Engineer: The target is a bacterial DUF1877 family protein.

Target sequence: MTALTIRADDLIMAFEDQSPEMQHFFDRETGELLTVFSEDMGVEEAELLEAAPDRYLRIEPVPSRTGFDIMSDFVDILPEGRIQRELDQALGRNRPFRRFKDVLRNYPEVEDGWYRFHEQAYMKIIKEWLDDHGVEATLVPLQA

Starting minibinder: GKEEELQKNLKIAEKIMNKPDPGAEDNKELLEKFQKVFDDIKNGKDLLEENEKTLKEARKDDDAGDPVIQAKYHALKVLLFVLQ

Predicted structure:
Amino acid sequence: MTALTIRADDLIMAFEDQSPEMQHFFDRETGELLTVFSEDMGVEEAELLEAAPDRYLRIEPVPSRTGFDIMSDFVDILPEGRIQRELDQALGRNRPFRRFKDVLRNYPEVEDGWYRFHEQAYMKIIKEWLDDHGVEATLVPLQA
Amino acid sequence: GKEEELQKNLKIAEKIMNKPDPGAEDNKELLEKFQKVFDDIKNGKDLLEENEKTLKEARKDDDAGDPVIQAKYHALKVLLFVLQ
């Protein structure tokens, strides 16, 4: 298998996607993502997956707990103060992911830091997953 | 064929587009953009490039904790892929 260069952004979204309506597959020959509806995997997609079972790797989304822990880790590295306390309070309530985003909207520089931290955390998860499946690849961060 | 595949995917995507988003008030602009893309596709408008751009820009507002937004985003990506 030739080493691939993979742009990370769509792949990160696939690993985060907790929606039951979607299935995401990694094409180990191209480094591209194949996304299909769970309810009806189109005839063309189903035939492709069945004909090449070693080519397409099903992406299992990370558990919601992992996403929460990444947010908690980000809060832990912030300076002590109002912003850290607001984010920590958001994580302690119902709908913590939504509340976390709502707080970040008020603090653009912290929000930029969050997206970089989030990207780095998911790139580590994806690199480990690729290694576990024998895929040689270089992930290119795309956050601009 | 391709037309049959599109109609099948439109039915599934429409169910996803109709799902209520608990954060709809705060995501109003994003949800309006998604609905416009879906409506353009459903009505057969030849706006593929414009709608791809809209969806690409919308992912800058990524919300990892909102599975309804994620489902709608990906459903629209599937529809645009079928149209190519």

Analyst: Every structure and outcome here is a computed prediction, with nothing measured in a lab.

Engineer: Quick check on D26→E in the binder: gain, loss, or wash?

Analyst: A predicted loss, so the starting design remains the current lead. Binder D26, in helix 2, rests against target R98 and forms a salt bridge with it, although the like-charged target D102 is nearby. With glutamate, the binder cannot be placed reliably, so its new contacts are unknown. The charge is the same and the side chain is one carbon longer, which suggests that reach or shape matters here.

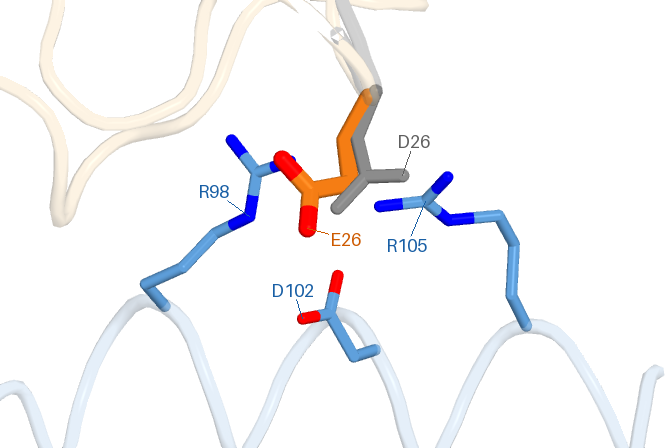
Binder D26→E laid onto the earlier design's pose, with the old side chain in gray, the new one in orange, and target R98, D102 and R105 in blue. Here and below, any dashes link polar atoms that lie close in one sampled model; some don't hold up in repeat predictions, and the text doesn't count them.

Engineer: Does E5→S together with D26→N loosen the binder's hold on the target?

Analyst: Yes, the predicted hold is reduced, and neither substitution is kept. Binder E5, in helix 1, sits near target E44 and E45, so serine should remove some repulsion. Asparagine keeps roughly the shape of binder D26 but lacks the charge for its salt bridge to target R98. That loss may outweigh any relief, but the pose is uncertain and the two effects cannot be separated.

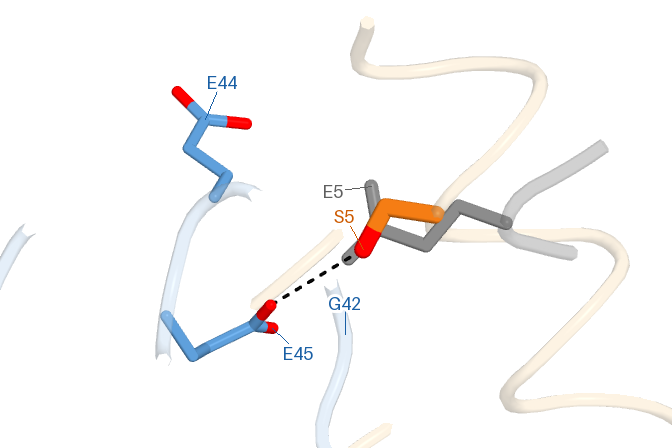
Binder E5→S, with target G42, E44 and E45.

Engineer: True or false: the D26→S variant would outperform the current lead.

Analyst: False, it is predicted to underperform, and D26 stays. Serine is short and neutral, so it cannot reproduce the salt bridge to target R98, and again no dependable pose emerges. Taken together, these variants suggest that the position needs both the charge and the length of aspartate.

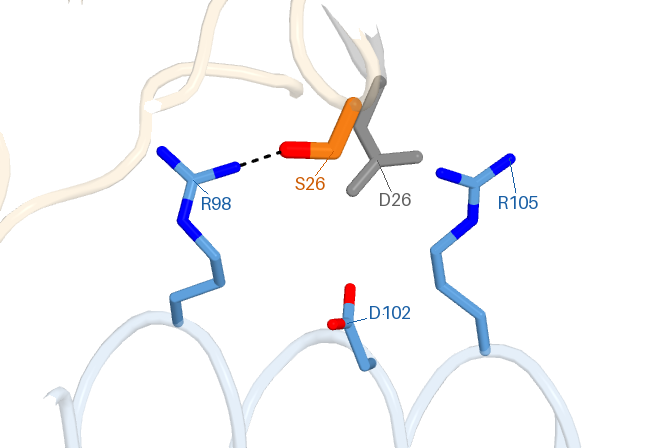
Binder D26→S, with target R98, D102 and R105.

Engineer: What is your verdict on A75→E: a help, a hindrance, or neither?

Analyst: A large hindrance in the prediction, so it is dropped. Binder A75, in helix 4, lies against the aromatic ring of target F37. The variant's placement is too uncertain to read contacts from. A likely explanation is that a spot suited to a methyl group cannot take a longer, charged side chain, which would have to shed water beside a nonpolar surface.

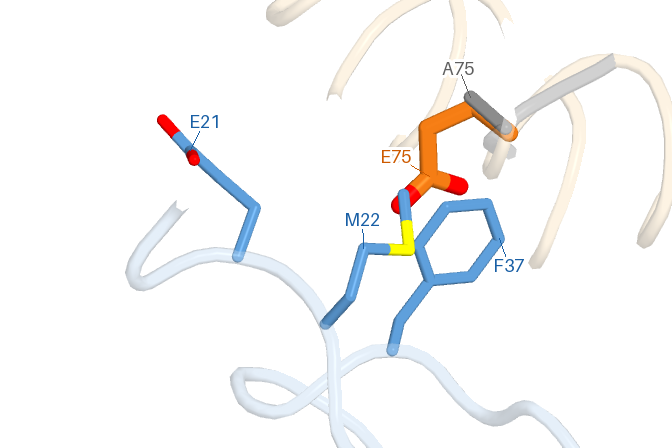
Binder A75→E laid onto the earlier design's pose, with target E21, M22 and F37.

Engineer: If K8→R were made, would binding suffer?

Analyst: No, predicted binding improves, and this variant becomes the current lead. Binder K8, in helix 1, both packs against target D40 and forms a salt bridge with it. Arginine keeps the bridge but loses the packing. Its broad guanidinium group pairs well with carboxylates in general, but the contacts alone do not explain the improvement.

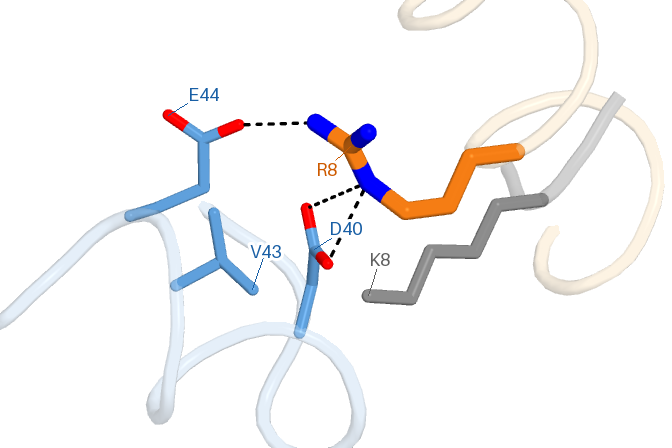
Binder K8→R, with target D40, V43 and E44.

Engineer: Now E5→K on top of that: gain, loss, or wash?

Analyst: A computed gain, so K5 joins R8 in the current lead. Binder E5 puts a negative charge near target E44, whereas lysine forms a salt bridge with that residue. Binder R8 also settles against target D40. The benefit plausibly comes from turning repulsion into attraction along this acidic stretch of the target.

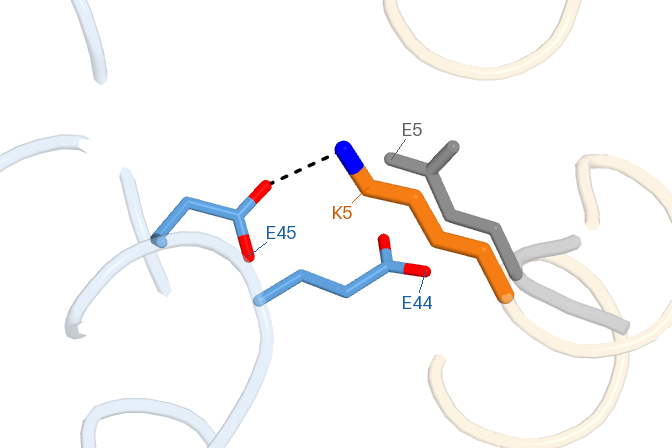
Binder E5→K, with target E44 and E45.

Engineer: Does K5→H reduce how well the binder holds on?

Analyst: Yes, the modelled hold is greatly reduced, and K5 stays. The salt bridge to target E44 disappears, and histidine only grazes target E45. Histidine is shorter than lysine and mostly uncharged at neutral pH, so it probably offers neither the reach nor the charge this site favors.

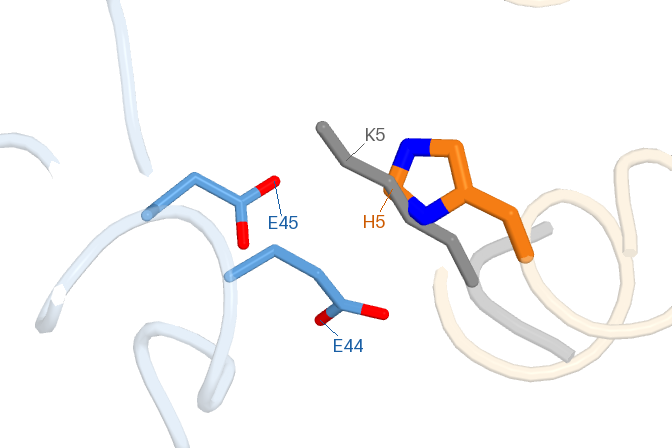
Binder K5→H, with target E44 and E45.

Engineer: True or false: V78→A would beat the current lead.

Analyst: False, it is predicted to fall far behind, so valine is retained. Binder V78, in helix 4, nestles against target T35 and F37, while alanine reaches only F37. Elsewhere, binder I12 loses contact with target E39, and binder D62 no longer sits near the like-charged target E16. Removing valine's two methyl groups likely leaves a gap in the packing that any eased repulsion cannot make up for.

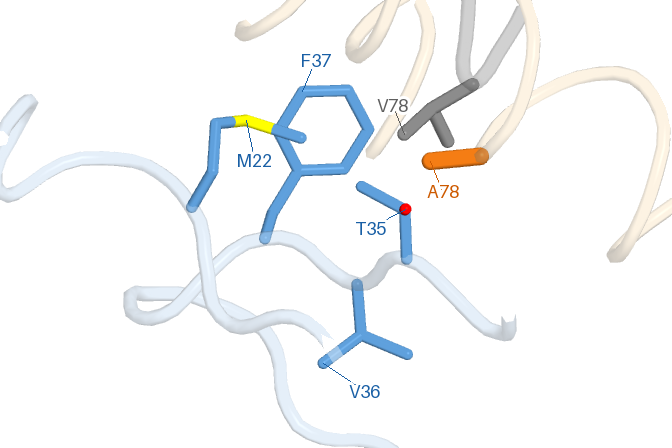
Binder V78→A, with target M22, T35, V36 and F37.

Engineer: Is F81→K a help, a hindrance, or neither?

Analyst: A help to predicted binding, and it is carried forward. Binder F81, in helix 4, has no consistent contact with the target. Lysine just brushes target E32 and L33, and binder P67 gains contact with target Q18. A positive, flexible side chain may suit the surroundings of the acidic target E32 better than an aromatic ring, though such light contact makes that explanation tentative.

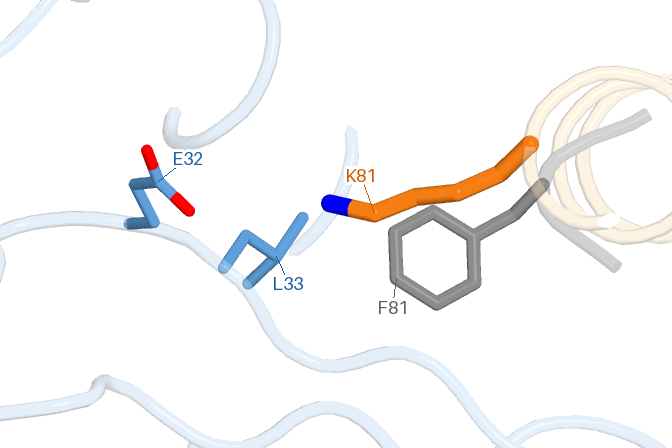
Binder F81→K, with target E32 and L33.

Engineer: If D62→V and G65→D were made together, would binding suffer?

Analyst: No, binding is expected to improve, and both enter the current lead. They lie in the binder loop between helices 3 and 4. Valine lies against target M13 just as aspartate does, but is a more natural partner for that nonpolar side chain. Binder G65 hardly reaches target F97, whereas D65 packs against target R95 and F97 and hydrogen bonds to the F97 backbone.

Other contacts shift too. Binder D26 gains a salt bridge to target R99, binder D63 gains one to target R95, and the backbone of binder K60 hydrogen bonds to target K101. Binder N27 loses its hydrogen bond to target R98. The loop seems better seated overall, but neither substitution can take the credit alone.

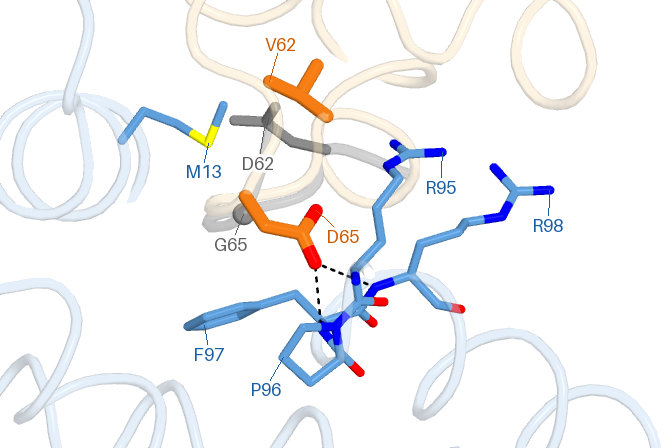
Binder D62→V and G65→D, with target M13, R95, P96, F97 and R98.

Engineer: Quick check on K77→I: gain, loss, or wash?

Analyst: A predicted wash, so the current lead keeps K77. This helix 4 lysine forms a salt bridge with target D10, and isoleucine makes no lasting contact in its place. The bridge apparently adds little, perhaps because water competes well for both charges.

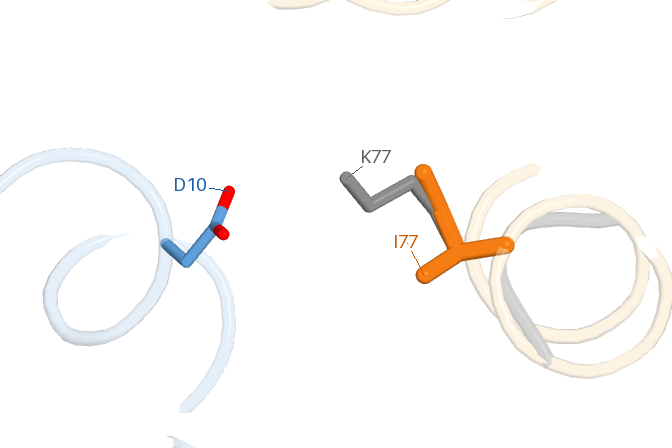
Binder K77→I, with target D10.

Engineer: Does P67→Y weaken the hold?

Analyst: No, the computed hold is about the same, and proline stays. Binder P67, at the start of helix 4, rests on the target's loop residues Q18 and S19. Tyrosine keeps that packing and adds a hydrogen bond to target Q18, while binder D65 loses its bond to the backbone of target F97. The changes may offset each other, or both may be minor.

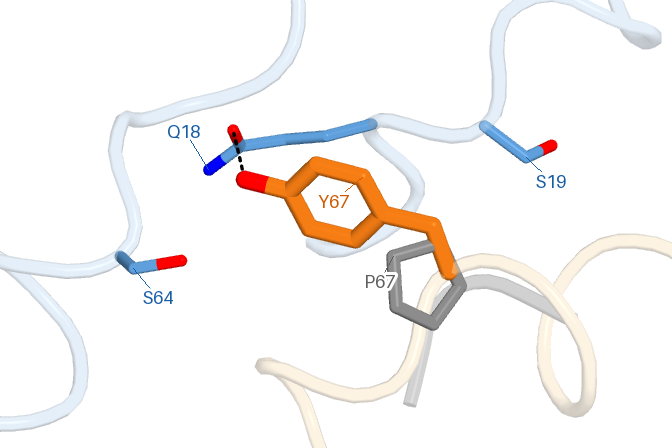
Binder P67→Y, with target Q18, S19 and S64.

Engineer: True or false: a variant with both I12→K and H74→N would outperform the current lead.

Analyst: False, the prediction has it underperforming, and neither is kept. Binder I12, in helix 1, lies against target F37, E39 and D40. Lysine loses the E39 contact but adds a hydrogen bond to the backbone of target D40. Binder H74, in helix 4, fits among target M13, D17, M22 and H24 and hydrogen bonds to the M13 backbone. The smaller asparagine packs only against target M22 and H24, and bonds to target D17 instead.

Binder R8 also loses its packing and salt bridge with target D40, and binder K15 its bridge to target E39. New contacts from binder K19, N27 and D63 to target E21, R98 and K101, respectively, do not rescue the variant. Poorer packing at either substituted position could be responsible.

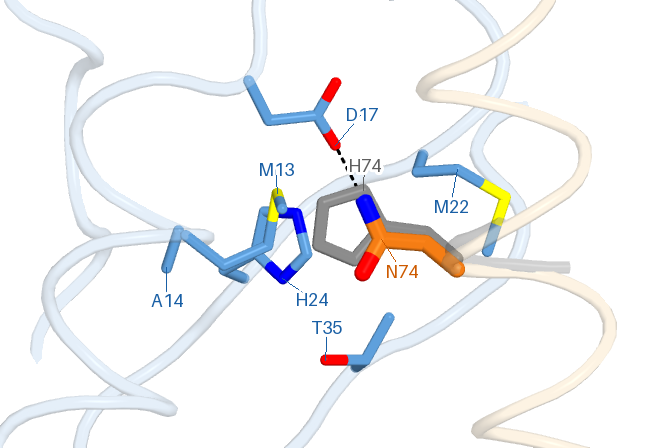
Binder H74→N, with target M13, A14, D17, M22, H24 and T35.

Engineer: Your verdict on K77→R: help, hindrance, or neither?

Analyst: Neither, by the prediction, so the current lead is unchanged. Arginine keeps the salt bridge to target D10, packs against it, and hydrogen bonds to target T35. Binder Y73 also gains a hydrogen bond to target D10, but binder D65 and H74 lose theirs to the backbones of target F97 and M13. With lysine, isoleucine and arginine faring alike, this position looks tolerant.

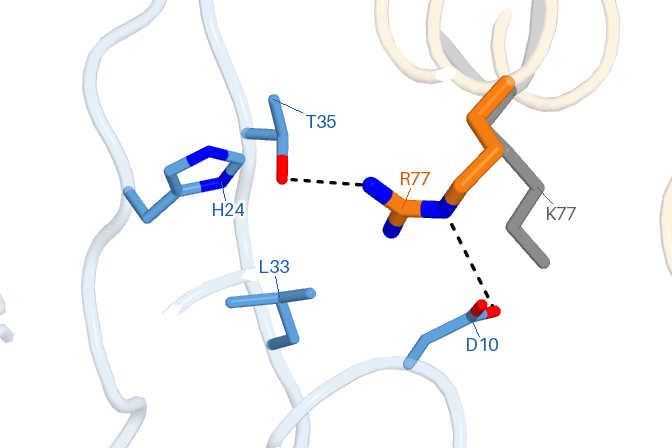
Binder K77→R, with target D10, H24, L33 and T35.

Engineer: If R8→E were made, would binding suffer?

Analyst: No, predicted binding holds about steady, and R8 is retained. In the current lead, binder R8 leans on target D40 and forms salt bridges with target D40 and E44. Glutamate has no stable contact there. Meanwhile, binder K19 gains packing against target E21, binder D26 is no longer close to target D102, and binder D65 loses its bond to the target F97 backbone. These shifts do not clearly explain why reversing the charge is tolerated when K8→R helps, though the two comparisons start from different designs.

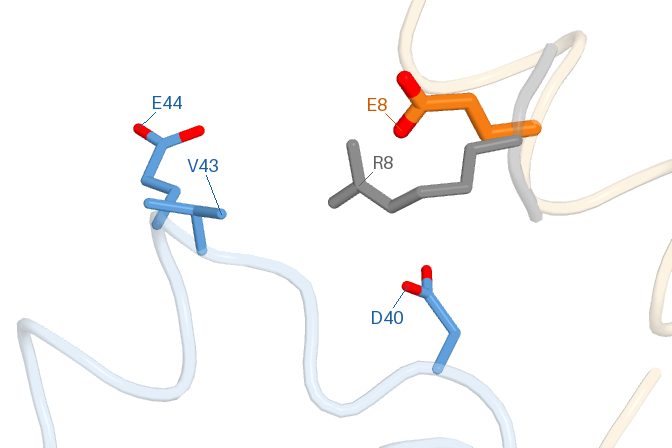
Binder R8→E, with target D40, V43 and E44.

Engineer: And K81→R: gain, loss, or wash?

Analyst: A wash as modelled, so K81 stays. In the current lead, binder K81 has a salt bridge to target E32, while arginine only skims target L33. That suggests the bridge is dispensable, and that the benefit of F81→K may come more from replacing phenylalanine with a polar, positive residue.

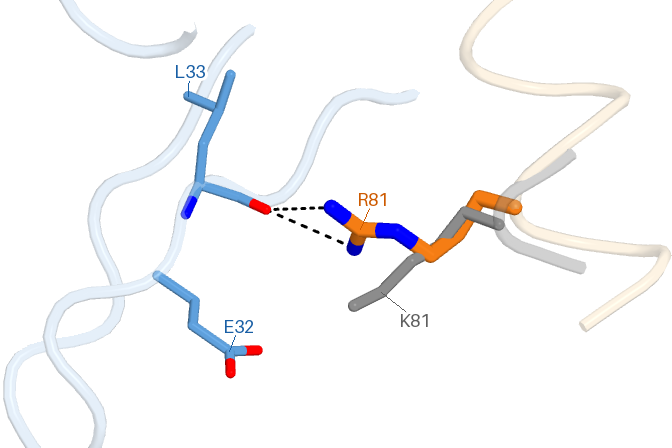
Binder K81→R, with target E32 and L33.

Engineer: Which design comes out best overall?

Analyst: The one carrying E5→K, K8→R, D62→V, G65→D and F81→K. It ranks far above the start in predicted binding, and its interface is modelled with confidence.

Its sequence is: GKEEKLQRNLKIAEKIMNKPDPGAEDNKELLEKFQKVFDDIKNGKDLLEENEKTLKEARKDVDADDPVIQAKYHALKVLLKVLQ

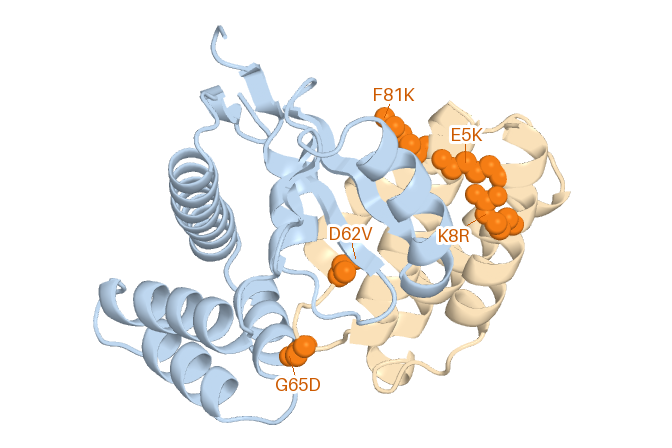
The whole final complex, with the target in pale blue, the binder in pale orange, and the side chains that differ from the start as orange spheres.

Engineer: So what does this target want from a binder?

Analyst: The predictions favor close nonpolar packing around target F37, with a small alanine at binder position 75 and the fuller valine at 78. Binder I12 shares that surface, and binder H74 sits among target M13, D17, M22 and H24. Both look worth keeping, though the evidence comes from changing them together.

Around that core, the predictions favor complementary charge: lysine at binder position 5 facing target E44, and aspartate at binder position 26 facing target R95, R98 and R99. In the binder loop they favor V62 and D65 as a pair, the first against target M13 and the second against target R95 and F97. Binder position 81 does well with lysine or arginine. Binder positions 8, 67 and 77 tolerate quite different side chains in the best design, so a visible salt bridge or hydrogen bond is not always an important one.

The largest predicted penalties come from putting glutamate at binder position 75, trimming 78 to alanine, or replacing the lysine at 5 with histidine. The predictions also argue against lengthening or neutralizing the binder's aspartate at 26.